Researcher: The target is the acyl-coenzyme A thioesterase THEM4 from Myxococcota: MADLEPNPFGPDQPCFGCNPDHPIGFHLRFVREGDEVVTRFTPGEQYQGPPGIMHGGLVTTLADEVAAWAVIGLLDRFGFTASLQVRLHGPVRIGVEVEGRGSITRHTSRVAHVAVRLAQGGVDTLSGEFVFAILDQAGAERLLGGPLPEAWRRFSRPPT

The starting binder is a nanobody: EVQLLESGGGEVQPGGSLRLSCAASGFTFSDYSLSWYRQAPGKQREWVSVIGSYGNKNYAESVKGRFTISRDNAKNTLYLQMSSLRAEDTAVYYCARLGLDPLLRFERSWGQGTLVTVKP

The two are predicted to dock like this:
């Protein structure tokens, strides 16, 4: 297994999930284990919905970041979430470590389908399929409304 | 129904080469990432390599530079070219495809495996 670069988009990227300096974000770090990316995250009390339970929308945000990092770490590309479908199998408990895993089920040059699993203590709390539009430089610049920062261009190469 | 059938295993001397094949059916082969795994006697199954539909390839550290994964989408066939084989490469080799069940949980499909034995 190998650690993935913790901040591949540079120090000014604003990502809630993976920017290590985000004031309220998840600060996620990922490793590659075979054909999966893996993160471990212990949700703090600031992320509660019901008392003691992580807000379901934030659980989904965690899963989306896992999916994005599967595209980054396994395909060496960047994409935009185009759709997602999840099943919430049970509550995610505050203060208990979540294991998140993502892997590519299928993809083309333009689209990736990503399977995501979140678990606590080996018990699934979420499973899902996330569909990403894979961006080349032109697509990424249209989405952002401006030129790409240099750090992003590695991930927006034309399909091979 | 997803079907994966490995072939090409056998006995080989240290430093030798083998090419494994995996014939696939029951899904749109060109759309999927496909992997090789292996399981040595008494060990857990471990990932060896993956190839995506872009041709993007990754390898376990233990096989980098010695193994090459490839695919032929016209033949629905995945390959693993193994060279510079070592005793620790002795294992049953499996090809695999990741899918999802109706509850969106990970569902890997496996072949029956093909045995590679590297003689001491």
């Amino acid at each position: 297994m190998a650690d993935l670069e913790p901040n591949p988009f540079g120090p000014d990227q604003p990502c809630f999930g993976c920017n290590p300096d985000h004031p309220i974000g998840f600060h996620l770090r990922f490793v590659r284990e075979g054909d999966e990316v893996v993160t471990r995250f212990t949700p703090g009390e600031q992320y509660q919905g019901p008392p003691g339970i992580m807000h379901g929308g934030l659980v989904t945000t965690l899963a989306d970041e896992v999916a994005a990092w599967a595209v980054i770490g396994l395909l060496d590309r960047f994409g935009f979430t185009a759709s997602l479908q999840v099943r919430l199998h049970g509550p995610v408990r505050i203060g208990v470590e979540v294991e998140g895993r993502g892997s590519i089920t299928r993809h083309t040059s333009r689209v990736a389908h990503v399977a995501v699993r979140l678990a606590q203590g080996g018990v699934d709390t979420l499973s899902g399929e996330f569909v990403f539009a894979i961006l080349d430089q032109a697509g990424a610049e249209r989405l952002l409304g401006g030129p790409l920062p240099e750090a992003w261009r590695r991930f927006s190469r034309p399909p091979t | 129904e997803v079907q994966l059938l490995e072939s090409g295993g056998g006995e080989v001397q240290p430093g030798g080469s083998l090419r494994l094949s995996c014939a696939a059916s029951g899904f749109t082969f060109s759309d999927y990432s496909l992997s090789w795994y292996r399981q040595a006697p008494g060990k857990q199954r471990e990932w060896v390599s993956v190839i995506g539909s872009y041709g993007n390839k990754n390898y376990a550290e233990s096989v980098k530079g010695r193994f090459t994964i490839s695919r032929d989408n016209a033949k629905n066939t995945l390959y693993l070219q193994m060279s510079s084989l070592r005793a620790e490469d002795t294992a049953v080799y499996y090809c695999a495809r990741l899918g999802l069940d109706p509850l969106l949980r990970f569902e890997r499909s496996w072949g029956q495996g093909t045995l590679v034995t590297v003689k001491p």

Where does it sit?

Modeller: Mostly across target strands that include Gln85 to Arg87, Ser103 to His107, Ala115 to Arg117 and Ser127 to Glu129. It also reaches the target's acidic Asp35 and Glu36 and a helix at Leu74. Numbering is sequential along each chain, with no antibody scheme. All structures and outcomes here are predicted rather than measured, and real binding may differ.

Researcher: Does Gly52→Ala, in the binder's CDR2, favour binding or disfavour it?

Modeller: Disfavours it, in the prediction. The glycine only grazes target His107, and the mutant cannot be placed reliably, so the contacts don't explain the loss.

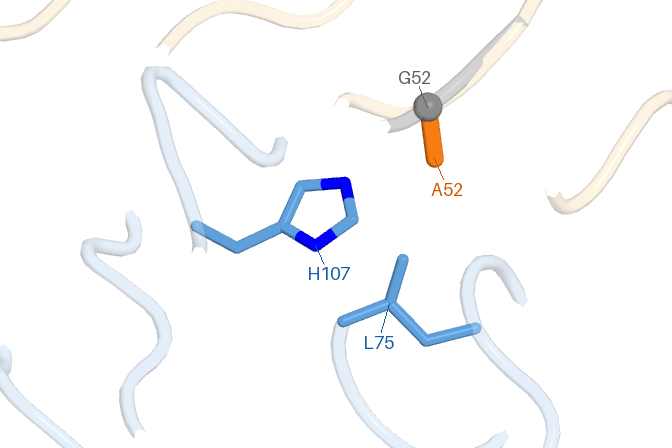
Gly52→Ala laid onto the earlier pose, with old in gray, new in orange, and target Leu75 and His107 in blue. In every panel, a dashed line is a polar contact in that particular model; only those that persist from model to model count as bonds in the text.

Researcher: Do Ser53→Tyr in CDR2 and Leu103→Tyr in CDR3 together improve affinity?

Modeller: No, predicted affinity drops. Binder Ser53 hydrogen-bonds to target His107, and binder Leu103 to target Ser127 through its own backbone. The mutant's pose is uncertain. Tyrosine may crowd the serine's site, but either change could be responsible.

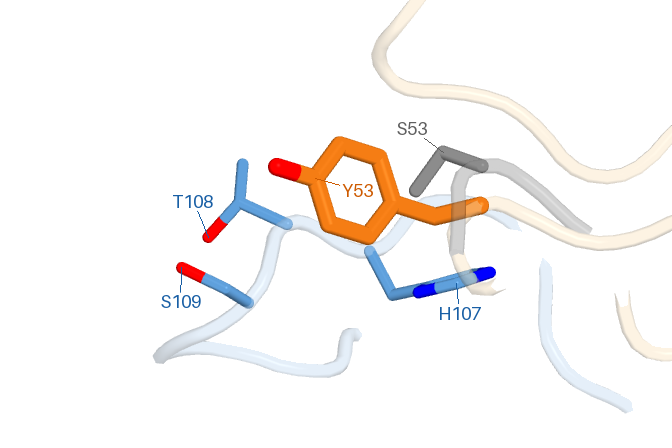
Ser53→Tyr beside target His107, Thr108 and Ser109.

Researcher: Does the CDR1 mutant Ser30→Ala enhance binding?

Modeller: No, modelled binding is about unaltered, though the pose is doubtful. The serine hardly reaches target His107, so there is probably little to lose. The starting design remains the incumbent.

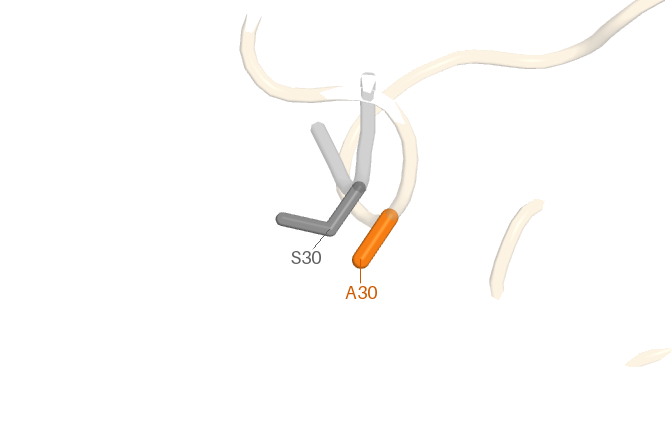
Ser30→Ala, with no target residue near enough to draw.

Researcher: Does Leu100→Tyr in CDR3 reduce affinity?

Modeller: Yes, it is expected to decrease. The leucine rests against target Ala115 and Glu129, and no dependable pose emerges with tyrosine. A longer, rigid ring may fit that strand surface poorly.

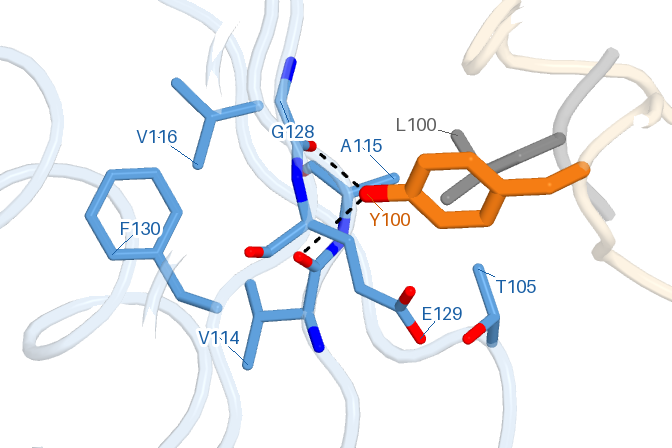
Leu100→Tyr among target residues including Thr105, Ala115 and Glu129.

Researcher: Do Tyr54→Asn in CDR2 and Phe106→Ser in CDR3 favour binding or disfavour it?

Modeller: The pair is predicted to disfavour it. Binder Tyr54 lies against target Arg77 and His107 to Ser109, while binder Phe106 covers a patch including target Arg101 and Ala115 to Arg117. The mutant has no clear placement. Losing both rings probably sacrifices packing, though their shares can't be separated.

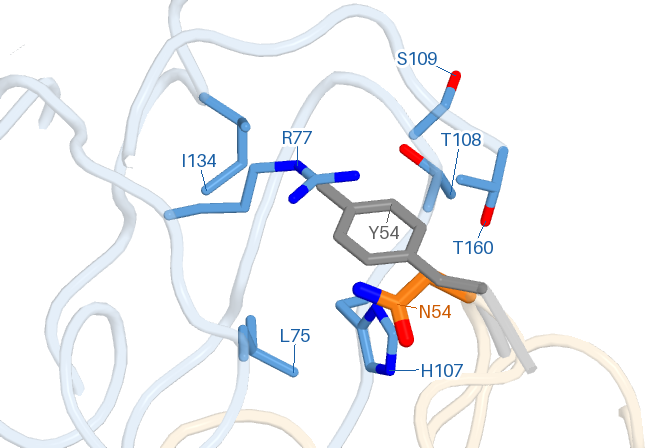
Tyr54→Asn laid onto the earlier pose, near target Arg77, His107, Thr108 and Ser109.

Researcher: Can you tell me whether Tyr59→Ala in CDR2 improves affinity?

Modeller: Computed affinity drops, and the pose becomes unreliable. The tyrosine only brushes target Arg32, which hardly accounts for that. It may support the nanobody's own structure.

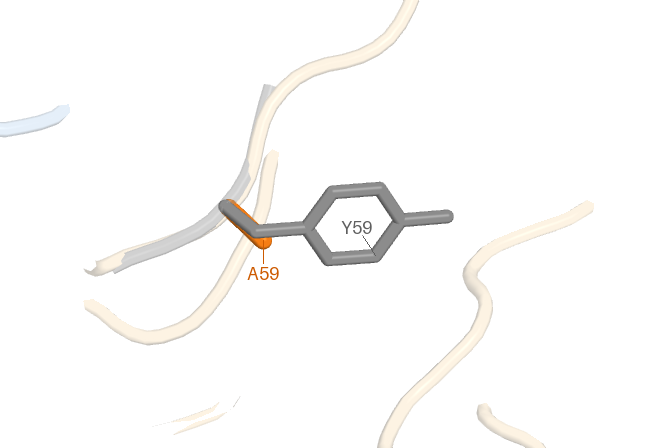
Tyr59→Ala laid onto the earlier pose, with no target residue near enough to draw.

Researcher: Does the mutant with Asn56→Arg in CDR2 and Leu103→Asp enhance binding?

Modeller: Yes, modelled binding is enhanced, and it becomes the incumbent. Binder Arg56 keeps the asparagine's hydrogen bond to the target's Leu74 backbone and adds packing against target Leu75, despite the like charge of target Arg32 nearby. Binder Asp103 keeps the backbone bond to target Ser127.

Elsewhere, binder Arg105 gains packing and a hydrogen bond with target His89, while binder Phe106 leaves target Glu36 and Arg101. Arginine's longer reach may help, but neither change can be credited alone.

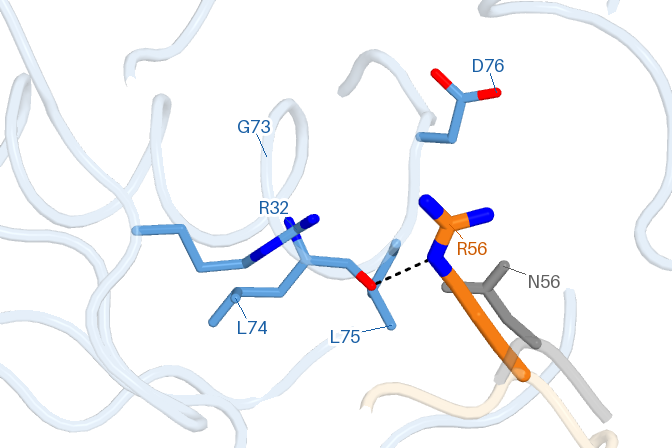
Asn56→Arg near target Arg32, Leu74 and Leu75.

Researcher: Does Tyr32→Trp in CDR1 reduce affinity?

Modeller: No, predicted affinity increases, and the change is carried forward. Both rings lie against target Thr105 and Arg106, and the broader indole plausibly covers them better. Binder Leu104 also gains a backbone hydrogen bond to target Ser127.

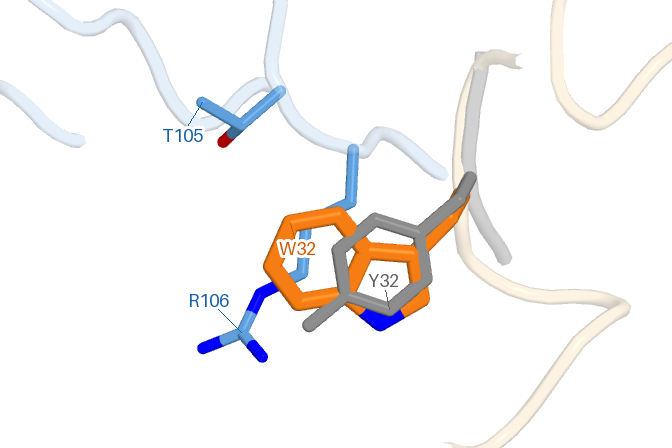
Tyr32→Trp beside target Thr105 and Arg106.

Researcher: Does Arg108→Lys in CDR3 favour binding or disfavour it?

Modeller: Neither, it seems from the prediction, so the incumbent stays. Arginine forms salt bridges with target Asp35 and Glu36, whereas lysine holds no lasting contact, and binder Trp47 loses its packing on target Asp35. The contacts don't explain why this costs so little.

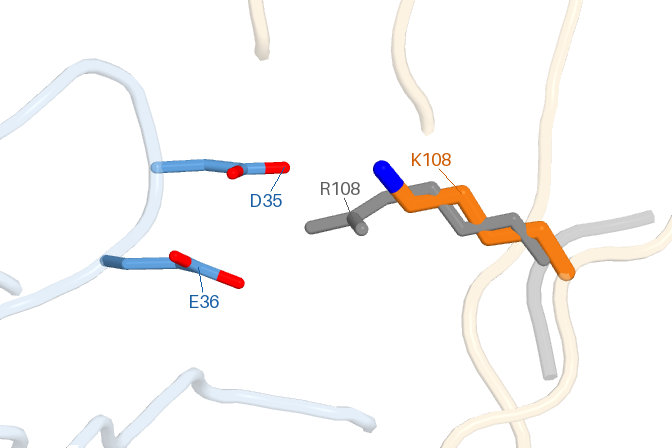
Arg108→Lys beside target Asp35 and Glu36.

Researcher: Does Arg105→Asn in CDR3 improve affinity?

Modeller: No, computed affinity drops sharply. The arginine packs and hydrogen-bonds with target His89 and forms a salt bridge with target Asp124. The mutant cannot be placed with confidence. A short, neutral asparagine probably can't replace that reach and charge.

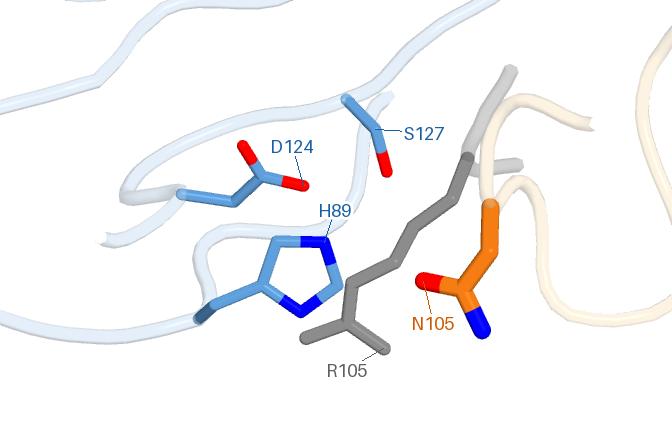
Arg105→Asn near target His89, Asp124 and Ser127.

Researcher: Does combining Asp31→Trp in CDR1 with Arg56→Lys enhance binding?

Modeller: No, it greatly reduces predicted binding. Binder Asp31 pairs backbone to backbone with target His107, and binder Arg56 engages target Leu74 and Leu75. No trustworthy pose remains. The bulky tryptophan, the loss of arginine's flat guanidinium group, or both could be responsible.

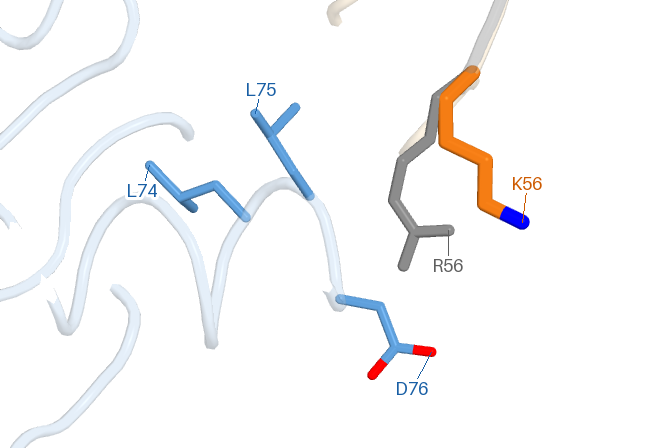
Arg56→Lys laid onto the earlier pose, near target Leu74, Leu75 and Asp76.

Researcher: Does Ser53→Gln reduce affinity?

Modeller: Yes, modelled affinity decreases. Glutamine still touches target His107 but loses the serine's hydrogen bonds to it, including one from the binder's backbone. A longer side chain may keep the loop from settling closely.

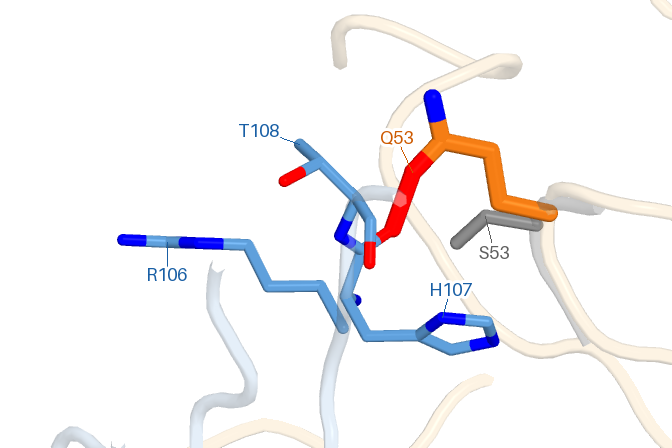
Ser53→Gln beside target Arg106, His107 and Thr108.

Researcher: Do Tyr54→His and, in CDR3, Leu104→Tyr favour binding or disfavour it?

Modeller: They are expected to disfavour it. The histidine still packs against target His107 and Thr108, but meets target Ser109 through a hydrogen bond to its backbone instead of packing. Binder Tyr104 gains target Glu129 while losing target Val86 and the backbone bond to target Ser127. Leucine may fit those strands better, but neither change is isolated.

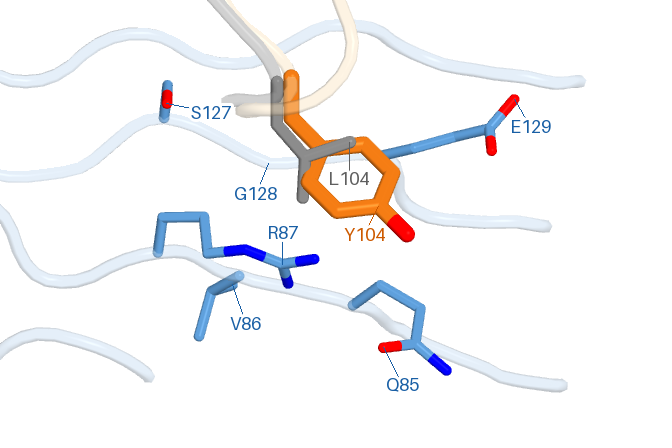
Leu104→Tyr beside target Gln85 to Arg87 and Ser127 to Glu129.

Researcher: Can you say whether Gly52→Tyr improves affinity?

Modeller: Predicted affinity improves greatly, and this mutant becomes the incumbent. Where glycine offered almost no contact, the ring packs against target Leu75 and Ile104, and binder Ser33 gains a hydrogen bond to the latter's backbone. Since alanine fared worse here, the benefit probably needs a side chain long enough to reach that hydrophobic pair.

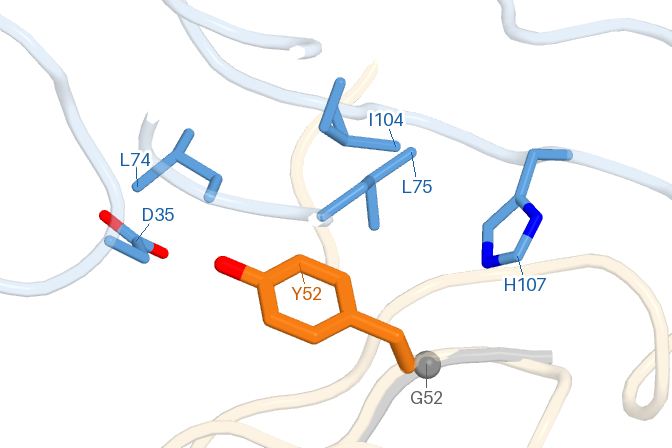
Gly52→Tyr among target residues including Leu75, Ile104 and His107.

Researcher: Does the Phe106→Pro mutant enhance binding?

Modeller: No, computed binding is essentially unaltered, and phenylalanine stays. Proline keeps target Ala115 and Arg117 but loses target Val116. Binder Leu104 gains a backbone bond with target Gly128, while binder Arg108 loses its salt bridge to target Glu36. These shifts may cancel.

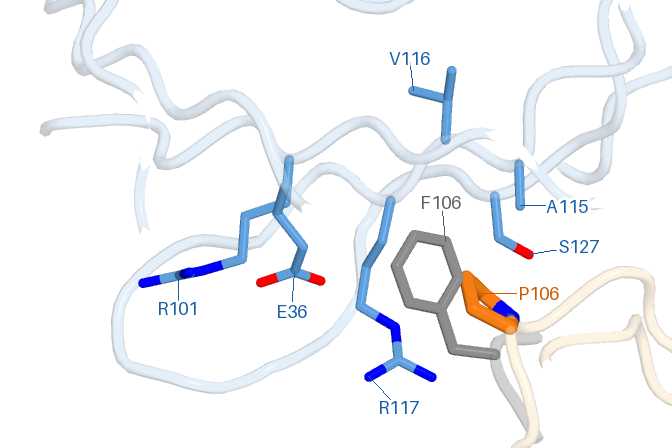
Phe106→Pro near target Ala115, Val116 and Arg117.

Researcher: Does Ser33→Ala in CDR1 reduce affinity?

Modeller: No, predicted affinity seems steady, and the incumbent stands. The hydroxyl's bond to target Ile104 goes, but backbone pairing with target Thr105 persists, and binder Ser53 gains a backbone bond to target His107. That hydroxyl appears dispensable.

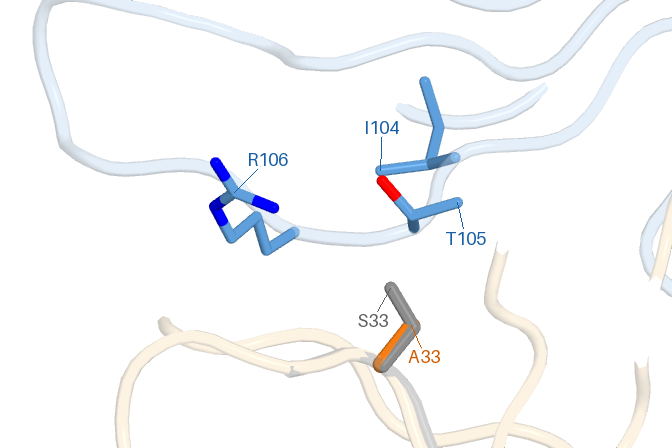
Ser33→Ala beside target Ile104, Thr105 and Arg106.

Researcher: Does Ser53→Ala favour binding or disfavour it?

Modeller: Neither, as modelled, so serine stays. Alanine trades the hydrogen bonds with target His107 for simple packing. Given glutamine's poorer result, small size seems to matter more here than the hydroxyl.

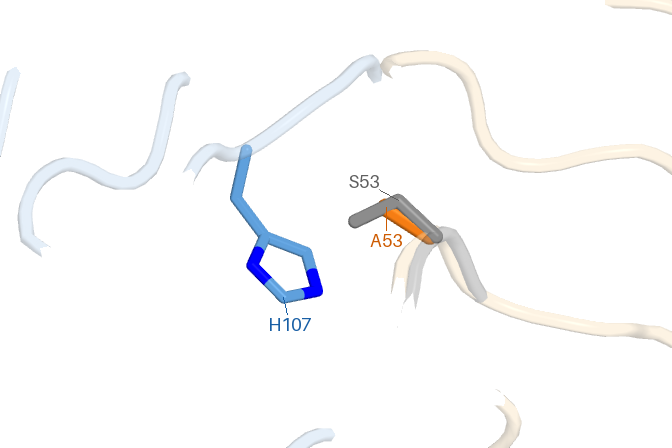
Ser53→Ala beside target His107.

Researcher: Does Asp31→Glu improve affinity?

Modeller: No, expected affinity is about steady, and aspartate stays. Glutamate keeps the backbone pairing with target His107, adding a salt bridge to target Arg106 and packing on target Thr108. The cost of desolvating and ordering a flexible, charged side chain may offset these gains.

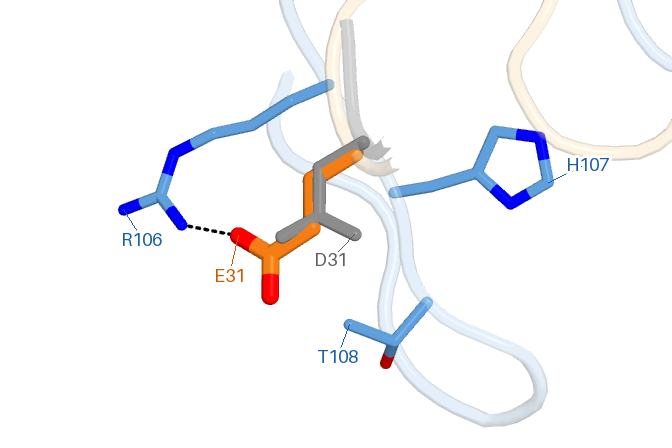
Asp31→Glu beside target Arg106, His107 and Thr108.

Researcher: Which design is best overall?

Modeller: The one carrying Tyr32→Trp, Gly52→Tyr, Asn56→Arg and Leu103→Asp. It is predicted to bind far better than the start, with a confidently modelled interface.

Its sequence is: EVQLLESGGGEVQPGGSLRLSCAASGFTFSDWSLSWYRQAPGKQREWVSVIYSYGRKNYAESVKGRFTISRDNAKNTLYLQMSSLRAEDTAVYYCARLGLDPDLRFERSWGQGTLVTVKP

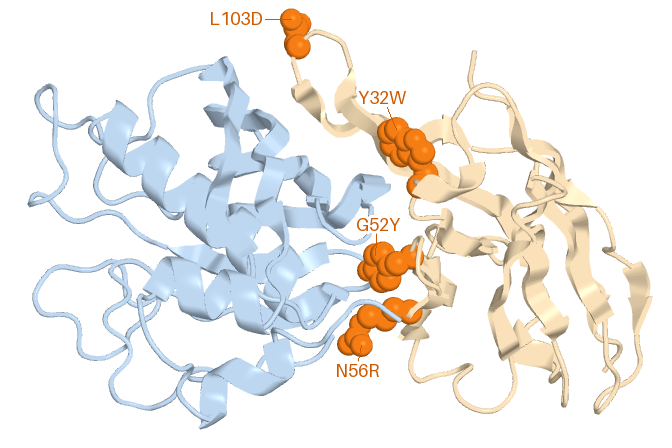
The whole final complex, with the target pale blue, the binder pale orange and the changed side chains as orange spheres.

Researcher: What does this target want from a binder?

Modeller: The predictions favour aromatic packing from binder Tyr52 on target Leu75 and Ile104, and from binder Trp32 on target Thr105 and Arg106. They strongly favour keeping the long, positive binder Arg105 against target His89 and Asp124. On the binder they also prefer a small residue at 53, leucine over tyrosine at 100, and tyrosine over alanine at 59. Binder Tyr54, Arg56, Asp103 and Leu104 are worth keeping, though their support comes only from paired changes.

Binder positions 31 and 33 pair with the target's backbone and tolerate conservative swaps, and proline at binder 106 or lysine at 108 makes little predicted difference. An extra salt bridge is no guarantee of gain. The predictions argue against bulk at binder 53, alanine at 52, stripping the rings from 54 and 106 together, and especially against asparagine at 105 or tryptophan at 31 combined with lysine at 56.